The target was a bacterial anti-sigma factor antagonist, with the sequence: MQTLLIRPRKTQLETTAILQPQGSLTNNSVTWFIHQVNAAVMSEKHFSVVIDMNQVDSIDSAGLMAIVNAMKLAQRANKRFCLCSVPRSVSMILELTQLDGVLEIFESISELDSIFEIAA

The starting antibody Fv, numbered sequentially along its heavy (H:) and light (L:) chains, with target residues left unprefixed, was: VH: DVQLQQSGAELVRPGASVKLSCKASGYFFDLMDRHWVKQTPVHGLEWIGAINMDTGNTAYSQKFKGKATKTADKSSSTAYMELRSLTSEDSAVYYCTIFKKSRRSLAYWGQGTLVTVSS VL: DIVMTQSPKSMSMSVGERVTLSCKASENVIKYLSWYQQKPEQSPKLLIYGASKRHTGVPDRFTGSGSATDFTLTLSSVQAEDLADYYCGQGYSEPITFGAGTKLELK

In silico complex, binder last:
């Protein structure tokens, strides 16, 4: 089976894990996020994982690596991995590090709902 | 600040193979997928496929399965595309590009490699 | 595959005129539509992504609009340096597909 390198055309919302981390994604706080996202990626109930970043106020290299590692884990499990609602401060860091080249990002969770409804 | 440097023009005979290269410069390019696009006057721009530089996982347009094979050398940030069993229909300019997933667009393009298959 | 249809195929313009290019997708691509400019002997360059967002360094005379299946690129005042081929391309799903292009020529 050929691996999809561009977002699949359709994803059912009921098989999507949506995680909403709050506060900082930094060396002192990222462990809980890592556990939650790994569990979501490995769960047989989910074929896609979305991280709603709306409540994230800061990120450091540990947070960035956690997101990248989660994306890589999802790729190996043949699952879609996305961010949405990325705050300006985090978005600037993603652009400066060029990680916006590898991460699928939506502007808001409502954009994701629109895509699912249209495809269904 | 992203630059894609492609290998030089190729003049080849029908039935031969050619291996094109694409080297990226900049940060984190071993994490960025490398895409390939063919351009001809008849068919315009055609997406060939992509390779994940970290895992080596590939995607191909159905039209190019069996024609094109992509590989990657992560340590040199260089992607390769081999075109096999060349015919005159393979004469084209081949672009290496980077698709930015956050923008869902081909944001960076190499200079292109002209492949000419002589009869 | 999502078919991208551009119109017109070509147009001749005078400097300073307003130009509107059309791109239609055979399936809903939401807003994941990009516009590319290709000058003679050059590679394509990204102009617009996300239907309406300008890529870095693109002059504000270029405006993208539309959603779902119908998209436009508008040049508010064409300059000589804008004479090129313009392609739309969808980044919504594999395979990435492009329109046949619109050639913009100077009268």
């Amino acid at each position: 089976m050929q691996t999809l390198l561009i977002r699949p055309r359709k994803t059912q919302l009921e098989t999507t894990a949506i995680l909403q981390p709050q506060g900082s994604l930094t060396n002192n706080s990222v462990t809980w996020f890592i556990h939650q996202v790994n569990a979501a990626v490995m769960s047989e109930k989910h074929f896609s994982v979305v991280i709603d970043m709306n409540q994230v106020d800061s990120i450091d290299s540990a947070g960035l690596m956690a997101i990248v590692n989660a994306m890589k884990l999802a790729q190996r499990a043949n699952k879609r991995f996305c961010l949405c609602s990325v705050p300006r401060s985090v978005s600037m860091i993603l652009e400066l590090t060029q990680l916006d080249g590898v991460l699928e990002i939506f502007e808001s969770i409502s954009e994701l709902d629109s895509i699912f409804e249209i495809a269904a | 600040d992203v630059q894609l440097q492609q290998s030089g023009a190729e003049l080849v005979r029908p039935g031969a193979s050619v291996k094109l290269s694409c080297k990226a410069s900049g940060y984190f390019f071993d994490l960025m997928d490398r895409h390939w696009v063919k351009q001809t006057p008849v068919h315009g721009l055609e997406w060939i496929g992509a390779i994940n530089m970290d895992t080596g996982n590939t995607a191909y347009s159905q039209k190019f399965k069996g024609k094109a094979t992509k590989t990657a050398d992560k340590s040199s940030s260089t992607a390769y595309m081999e075109l096999r069993s060349l015919t005159s229909e393979d004469s084209a300019v081949y672009y290496c590009t980077i698709f930015k997933k956050s923008r869902r667009s081909l944001a960076y393009w190499g200079q292109g490699t002209l492949v000419t298959v002589s009869s | 595959d999502i078919v991208m249809t551009q119109s017109p195929k070509s147009m001749s313009m005078s400097v300073g005129e307003r130009v509107t290019l059309s791109c239609k997708a055979s399936e809903n691509v939401i807003k994941y539509l990009s516009w590319y400019q290709q000058k003679p002997e050059q590679s394509p360059k990204l102009l617009i992504y996300g239907a309406s967002k300008r890529h870095t360094g693109v002059p504000d005379r270029f405006t993208g609009s539309g959603s779902a299946t119908d998209f436009t690129l508008t040049l508010s005042s064409v300059q000589a340096e804008d004479l090129a081929d313009y392609y739309c391309g969808q980044g919504y799903s594999e395979p990435i597909t492009f329109g046949a292009g619109t050639k913009l020529e100077l009268k």

All structures and binding changes here were predicted and scored by computer, not measured.

The first step was L:Ile30→Leu in CDR-L1, where the isoleucine only grazed Ile115 and Ile118. The mutation was predicted to be tolerated, with no real change, and the starting design remained the parent. Leucine brushed Ser114, while H:Asn52 lost its hydrogen bond to Gln75. Exchanging similar hydrocarbon side chains at so loose a contact probably mattered little.

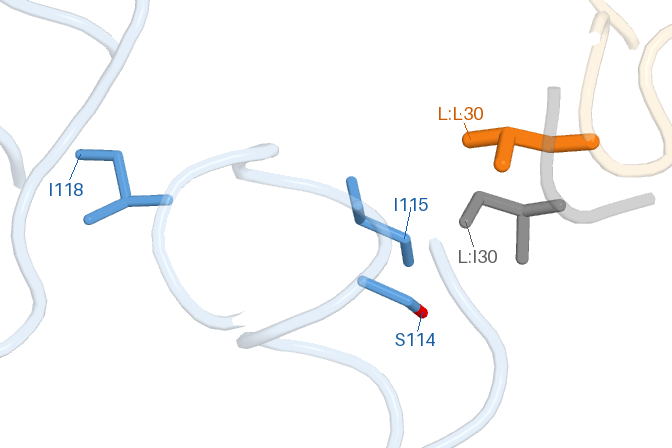
L:Ile30→Leu beside Ser114, Ile115 and Ile118, with the old side chain gray, the new one orange and target residues blue. In every panel, a dashed line is a polar contact in that particular model; some don't hold up in repeat predictions, and the text doesn't count them.

Step two combined H:Asp54→Glu in CDR-H2 with H:Ser102→Ile in CDR-H3. The aspartate lay just within reach of Lys72. The serine made main-chain hydrogen bonds with Asp100 and Leu103, bonded further to the Asp100 backbone, and packed against Asp100 and Ile105. The pair was far inferior by the score and was discarded. No reliable binding arrangement emerged. A branched side chain may have crowded the serine's close backbone pairing, although the two mutations could not be separated.

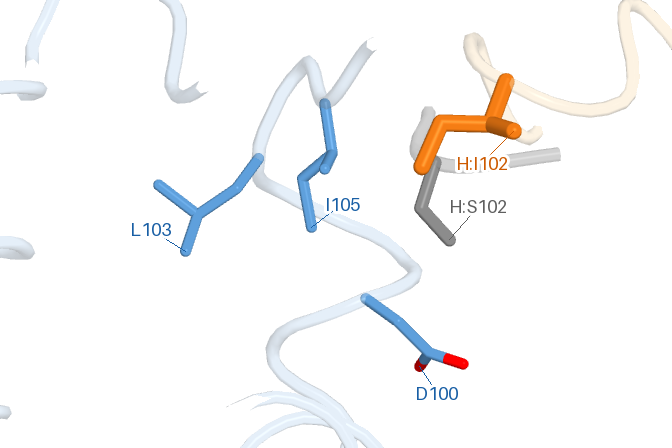
H:Ser102→Ile with Asp100, Leu103 and Ile105.

Next came H:Lys100→Phe in CDR-H3 and L:Ile30→Tyr. The lysine had lain against Asp100 and Gly101, with a salt bridge to the former and a hydrogen bond to Gln98; the isoleucine was peripheral. The modelled interface improved, and this design became the parent. Phenylalanine kept the packing without the polar bonds, tyrosine grazed Ser114, and H:Arg104 no longer sat near the like-charged Arg80. A flat ring may suit the backbone exposed at a glycine, but neither mutation was tested alone.

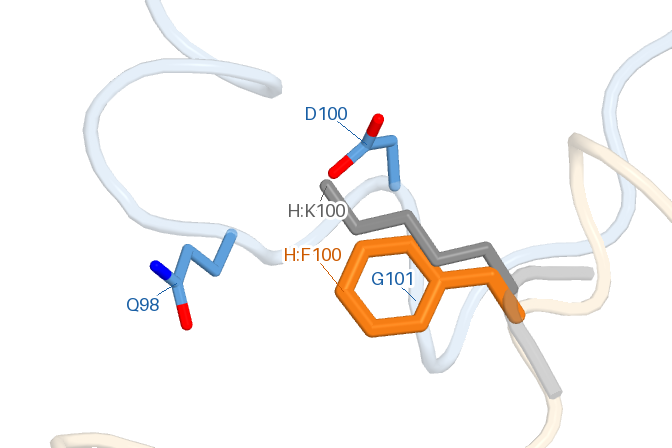
H:Lys100→Phe with Gln98, Asp100 and Gly101.

The fourth step paired H:Thr58→Lys, at a faint CDR-H2 contact with Thr3 and Leu5, with H:Phe100→Ser, removing the ring from Asp100 and Gly101. This was predicted to be damaging and was not kept. The lysine remained marginal. Serine bonded to the Gly101 backbone, but the ring's packing disappeared, as did the main-chain bond from H:Ser102 to Asp100. One new hydrogen bond apparently could not replace that support.

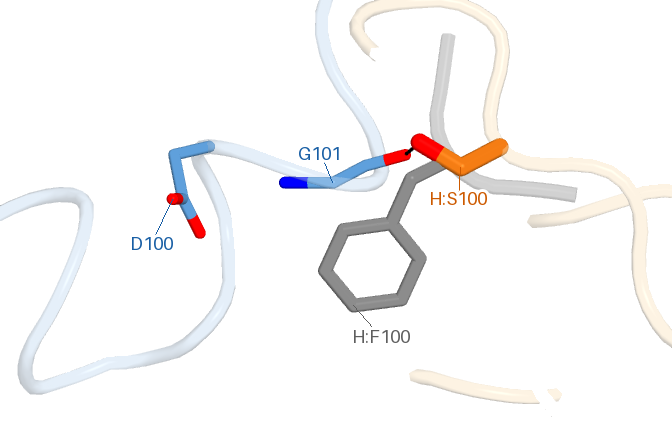
H:Phe100→Ser with Asp100 and Gly101.

In step five, H:Met32→Val shortened a CDR-H1 side chain resting on Gln98, Gly101 and Val102, and H:Phe99→Met replaced a CDR-H3 ring resting on Ile6. The modelled interface deteriorated, so the parent stood. The new methionine still met Ile6, but valine reached only Val102. H:Leu31 gained packing on Met71, while CDR-H3 loosened around Asp100 and Val102. The lost reach at H:32 was a plausible cause.

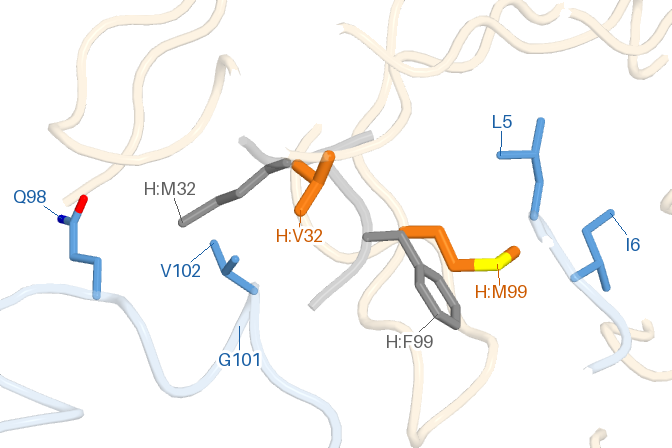
H:Met32→Val and H:Phe99→Met with Ile6, Gln98, Gly101 and Val102.

Step six introduced H:Tyr27→Phe in CDR-H1 and H:Arg104→Tyr in CDR-H3. The original tyrosine skimmed Thr97, while the arginine packed on Ile6, bonded to its backbone and formed a salt bridge with Glu104. By the score the variant was level with the parent, which was retained. Phenylalanine settled against Thr97, and the new tyrosine packed on and hydrogen-bonded to Glu104, though H:Lys101 lost its main-chain bond to Gly101. Gains and losses seemed to cancel.

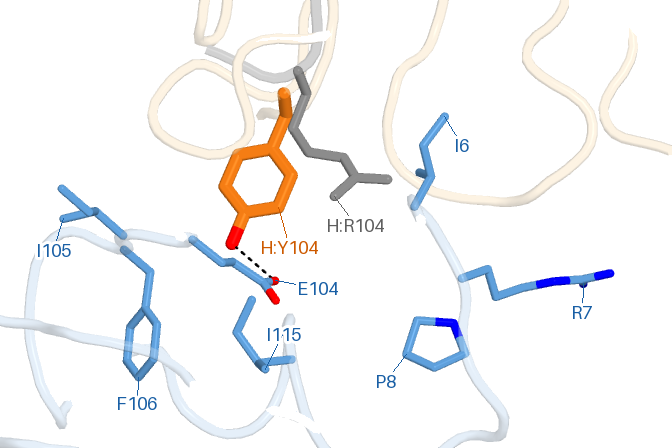
H:Arg104→Tyr with Ile6, Pro8 and Glu104.

The seventh step, H:Ser102→Gln, changed only the serine that paired with the backbones of Asp100 and Leu103. The result was inferior by the score and was dropped. Glutamine made only glancing contact with those residues and Ile105, and the salt bridges from H:Arg104 to Glu104 and from L:Lys31 to Glu111 were lost. Polarity was evidently not enough: the site probably needed a side chain small enough to let the backbones meet.

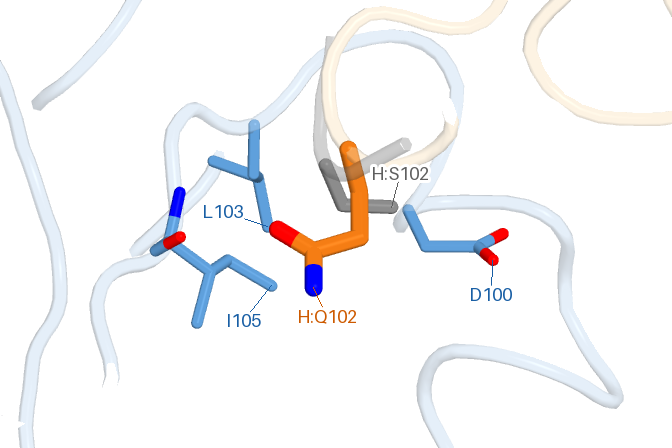
H:Ser102→Gln with Asp100, Leu103 and Ile105.

Step eight altered CDR-L3 with L:Tyr92→Phe and L:Glu94→Tyr. The original tyrosine lay on Pro8; the glutamate packed against Leu4 and Ile6 and bonded to the backbones of Leu5 and Ile6. The pair was predicted to be tolerated, without displacing the parent. The binding arrangement shifted: phenylalanine met Glu117, Ile118 and the Ala119 backbone, and the new tyrosine met Ala119 and Ala120. Contacts with the target's C-terminal tail seemed to compensate for those lost near its N-terminus.

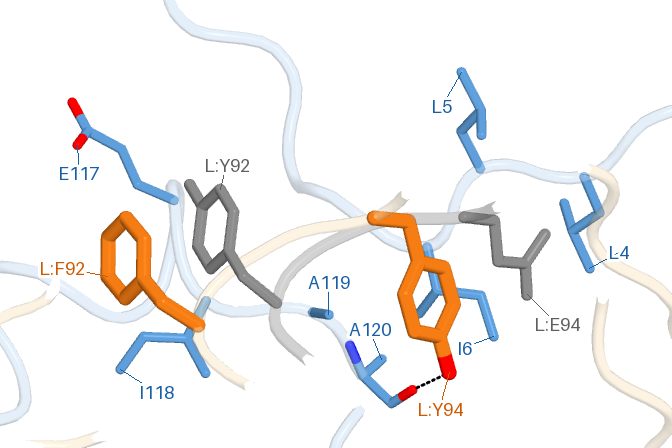
L:Glu94→Tyr and L:Tyr92→Phe with Leu4 to Ile6 and Glu117 to Ala120.

The ninth step joined H:Ala50→Lys, at a slight CDR-H2 contact with Leu5, to L:Ser93→Gly, which removed a CDR-L3 hydroxyl bonded to Arg7. The modelled interface was of much the same quality, and neither mutation was carried forward. Again the arrangement moved, with lysine bonding to the Ala120 backbone and glycine brushing Ala119. Heavy-chain packing on Leu5 and Ile6 gave way, suggesting another even trade between the target's ends.

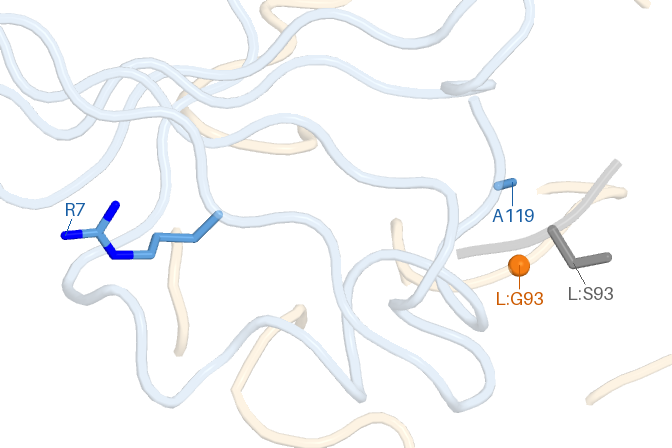
L:Ser93→Gly with Arg7 and Ala119.

Step ten made H:Phe100→Pro and H:Ser102→Arg, replacing the ring over Asp100 and Gly101 and the serine paired with Asp100 and Leu103. The combination was predicted to be damaging and was set aside. Proline packed only on Gly101. Arginine formed salt bridges with Glu95 and Asp100 and kept the main-chain bond to Asp100, but lost Leu103 and Ile105. Its neighbours H:Arg103 and H:Arg104 lost their own salt bridges, so the added charge probably came at the expense of the loop's fit.

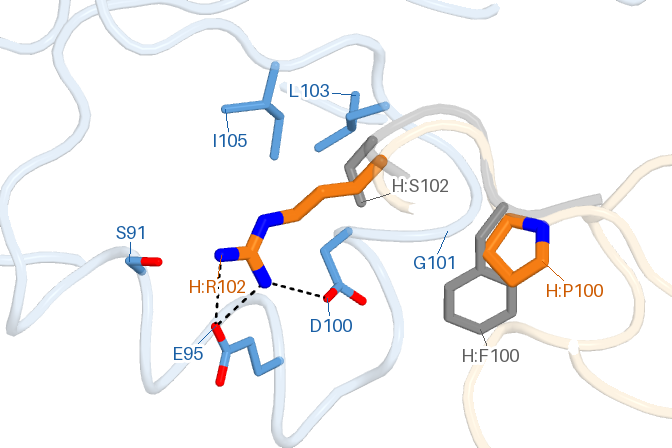
H:Ser102→Arg and H:Phe100→Pro with Glu95, Asp100, Gly101, Leu103 and Ile105.

In step eleven, H:Ile51→Val trimmed a CDR-H2 residue at the edge of Leu5, and L:Glu94→Phe replaced the glutamate bonded to the Leu5 and Ile6 backbones. The modelled interface deteriorated sharply, leaving the parent in place. In a shifted arrangement, valine had no stable contact and phenylalanine merely grazed Phe116. Heavy-chain packing on Leu5 and Ile6 was also lost. Unlike tyrosine earlier, phenylalanine had no hydroxyl for a substitute hydrogen bond, which may explain the difference, though the accompanying mutations differed too.

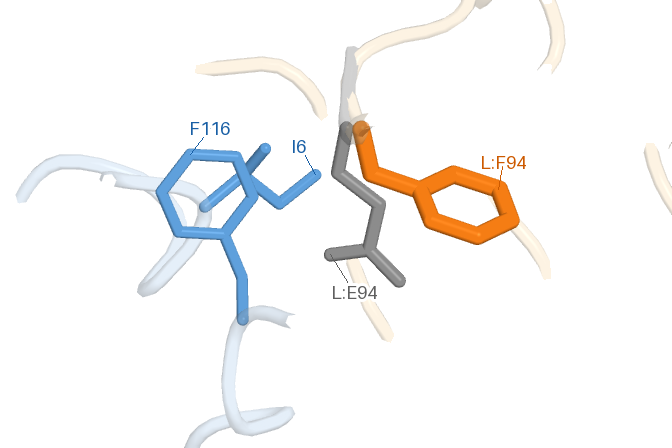
L:Glu94→Phe with Ile6 and Phe116, the old binder superimposed on the new arrangement.

The twelfth step was H:Thr55→Ile alone, at a CDR-H2 position that scarcely reached the helical residues Gln75 and Arg76. This design was superior by the score and became the parent. Isoleucine packed against both. Long polar side chains have hydrocarbon stems, and a larger nonpolar residue probably covered these better than threonine had.

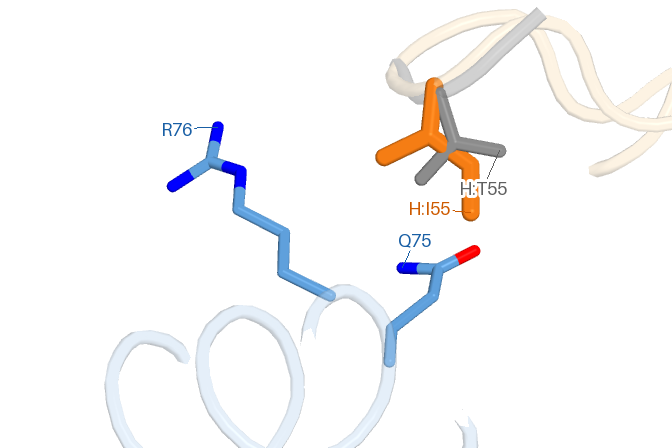
H:Thr55→Ile with Gln75 and Arg76.

Step thirteen, H:Asp54→Phe, removed an aspartate that in this parent formed a salt bridge with Arg76. The mutation was predicted to be tolerated but brought no clear gain, and was not adopted. The ring lay against Lys72, Gln75 and Arg76, and H:Lys74 no longer approached the like-charged Arg76. Packing along the helix appeared to be worth about as much as the charge pair.

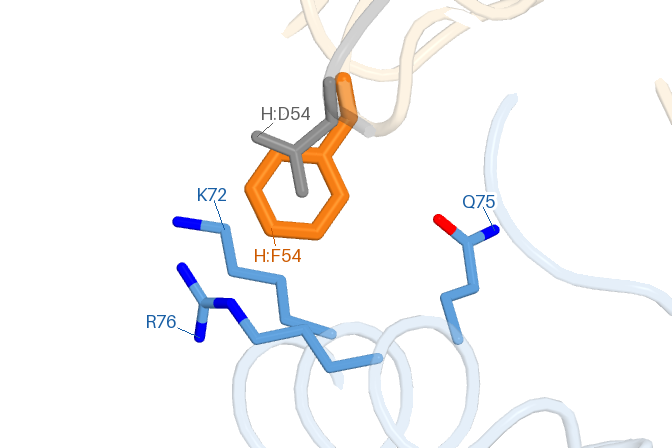
H:Asp54→Phe with Lys72, Gln75 and Arg76.

Step fourteen combined H:Phe29→Thr in CDR-H1 with H:Lys101→Arg in CDR-H3. The phenylalanine had packed on Gln98; the lysine had paired with the Gly101 backbone and lain along Val102, Leu103 and Glu104. Together the mutations were predicted to be advantageous, and both were kept. Threonine made no lasting contact, but the H:Tyr27 backbone bonded to Gln98. Arginine retained the Gly101 pairing, packed on Val102 and Glu104, and added a hydrogen bond to the Val102 backbone. That bond may have helped offset lost contacts, including H:Ile55 with Gln75, although the credit could not be divided.

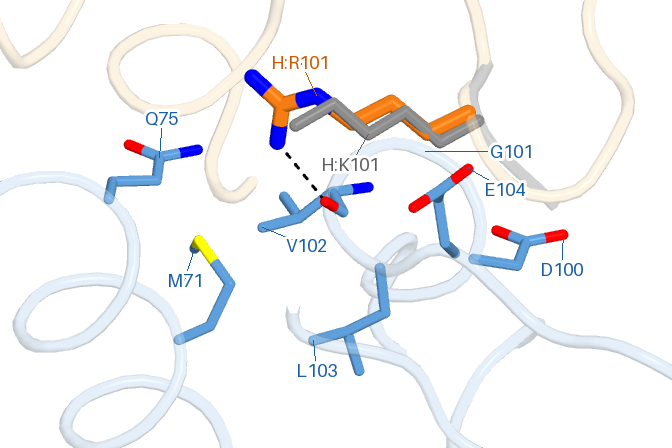
H:Lys101→Arg with Gly101, Val102, Leu103 and Glu104.

That design was the best overall, far superior to the start by the score and with a confidently predicted interface. It carried H:Phe29→Thr, H:Thr55→Ile, H:Lys100→Phe, H:Lys101→Arg and L:Ile30→Tyr, giving the sequence: VH: DVQLQQSGAELVRPGASVKLSCKASGYFTDLMDRHWVKQTPVHGLEWIGAINMDIGNTAYSQKFKGKATKTADKSSSTAYMELRSLTSEDSAVYYCTIFFRSRRSLAYWGQGTLVTVSS VL: DIVMTQSPKSMSMSVGERVTLSCKASENVYKYLSWYQQKPEQSPKLLIYGASKRHTGVPDRFTGSGSATDFTLTLSSVQAEDLADYYCGQGYSEPITFGAGTKLELK

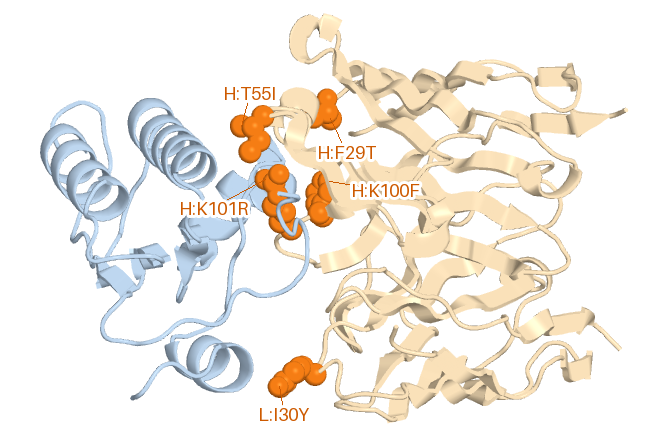
The whole final complex, with the target pale blue, the binder pale orange and side chains that differ from the start as orange spheres.

Above all, the predictions favored close backbone pairing between CDR-H3 and the target's Asp100 to Leu103. This went with a small serine at H:102, an aromatic ring at H:100 and arginine at H:101, with the long methionine at H:32 packing alongside. At the helix bearing Arg76, they favored nonpolar bulk at H:55 and accepted either an acid or a ring at H:54. Around this core, H:Arg103, H:Arg104, L:Lys31 and L:Lys53 met the acidic Asp100, Glu104, Glu111 and Glu107, respectively, and L:Tyr30 and L:Tyr32 covered Ile115. Near the N-terminus, H:Phe99 and L:Ile96 packed on Ile6 while L:Glu94 held the backbone.

The changes to avoid, on these predictions, were larger side chains at H:102 and, less certainly because they were tested only in pairs, serine or proline at H:100, a shortened side chain at H:32, and a residue at L:94 whose side chain cannot form hydrogen bonds.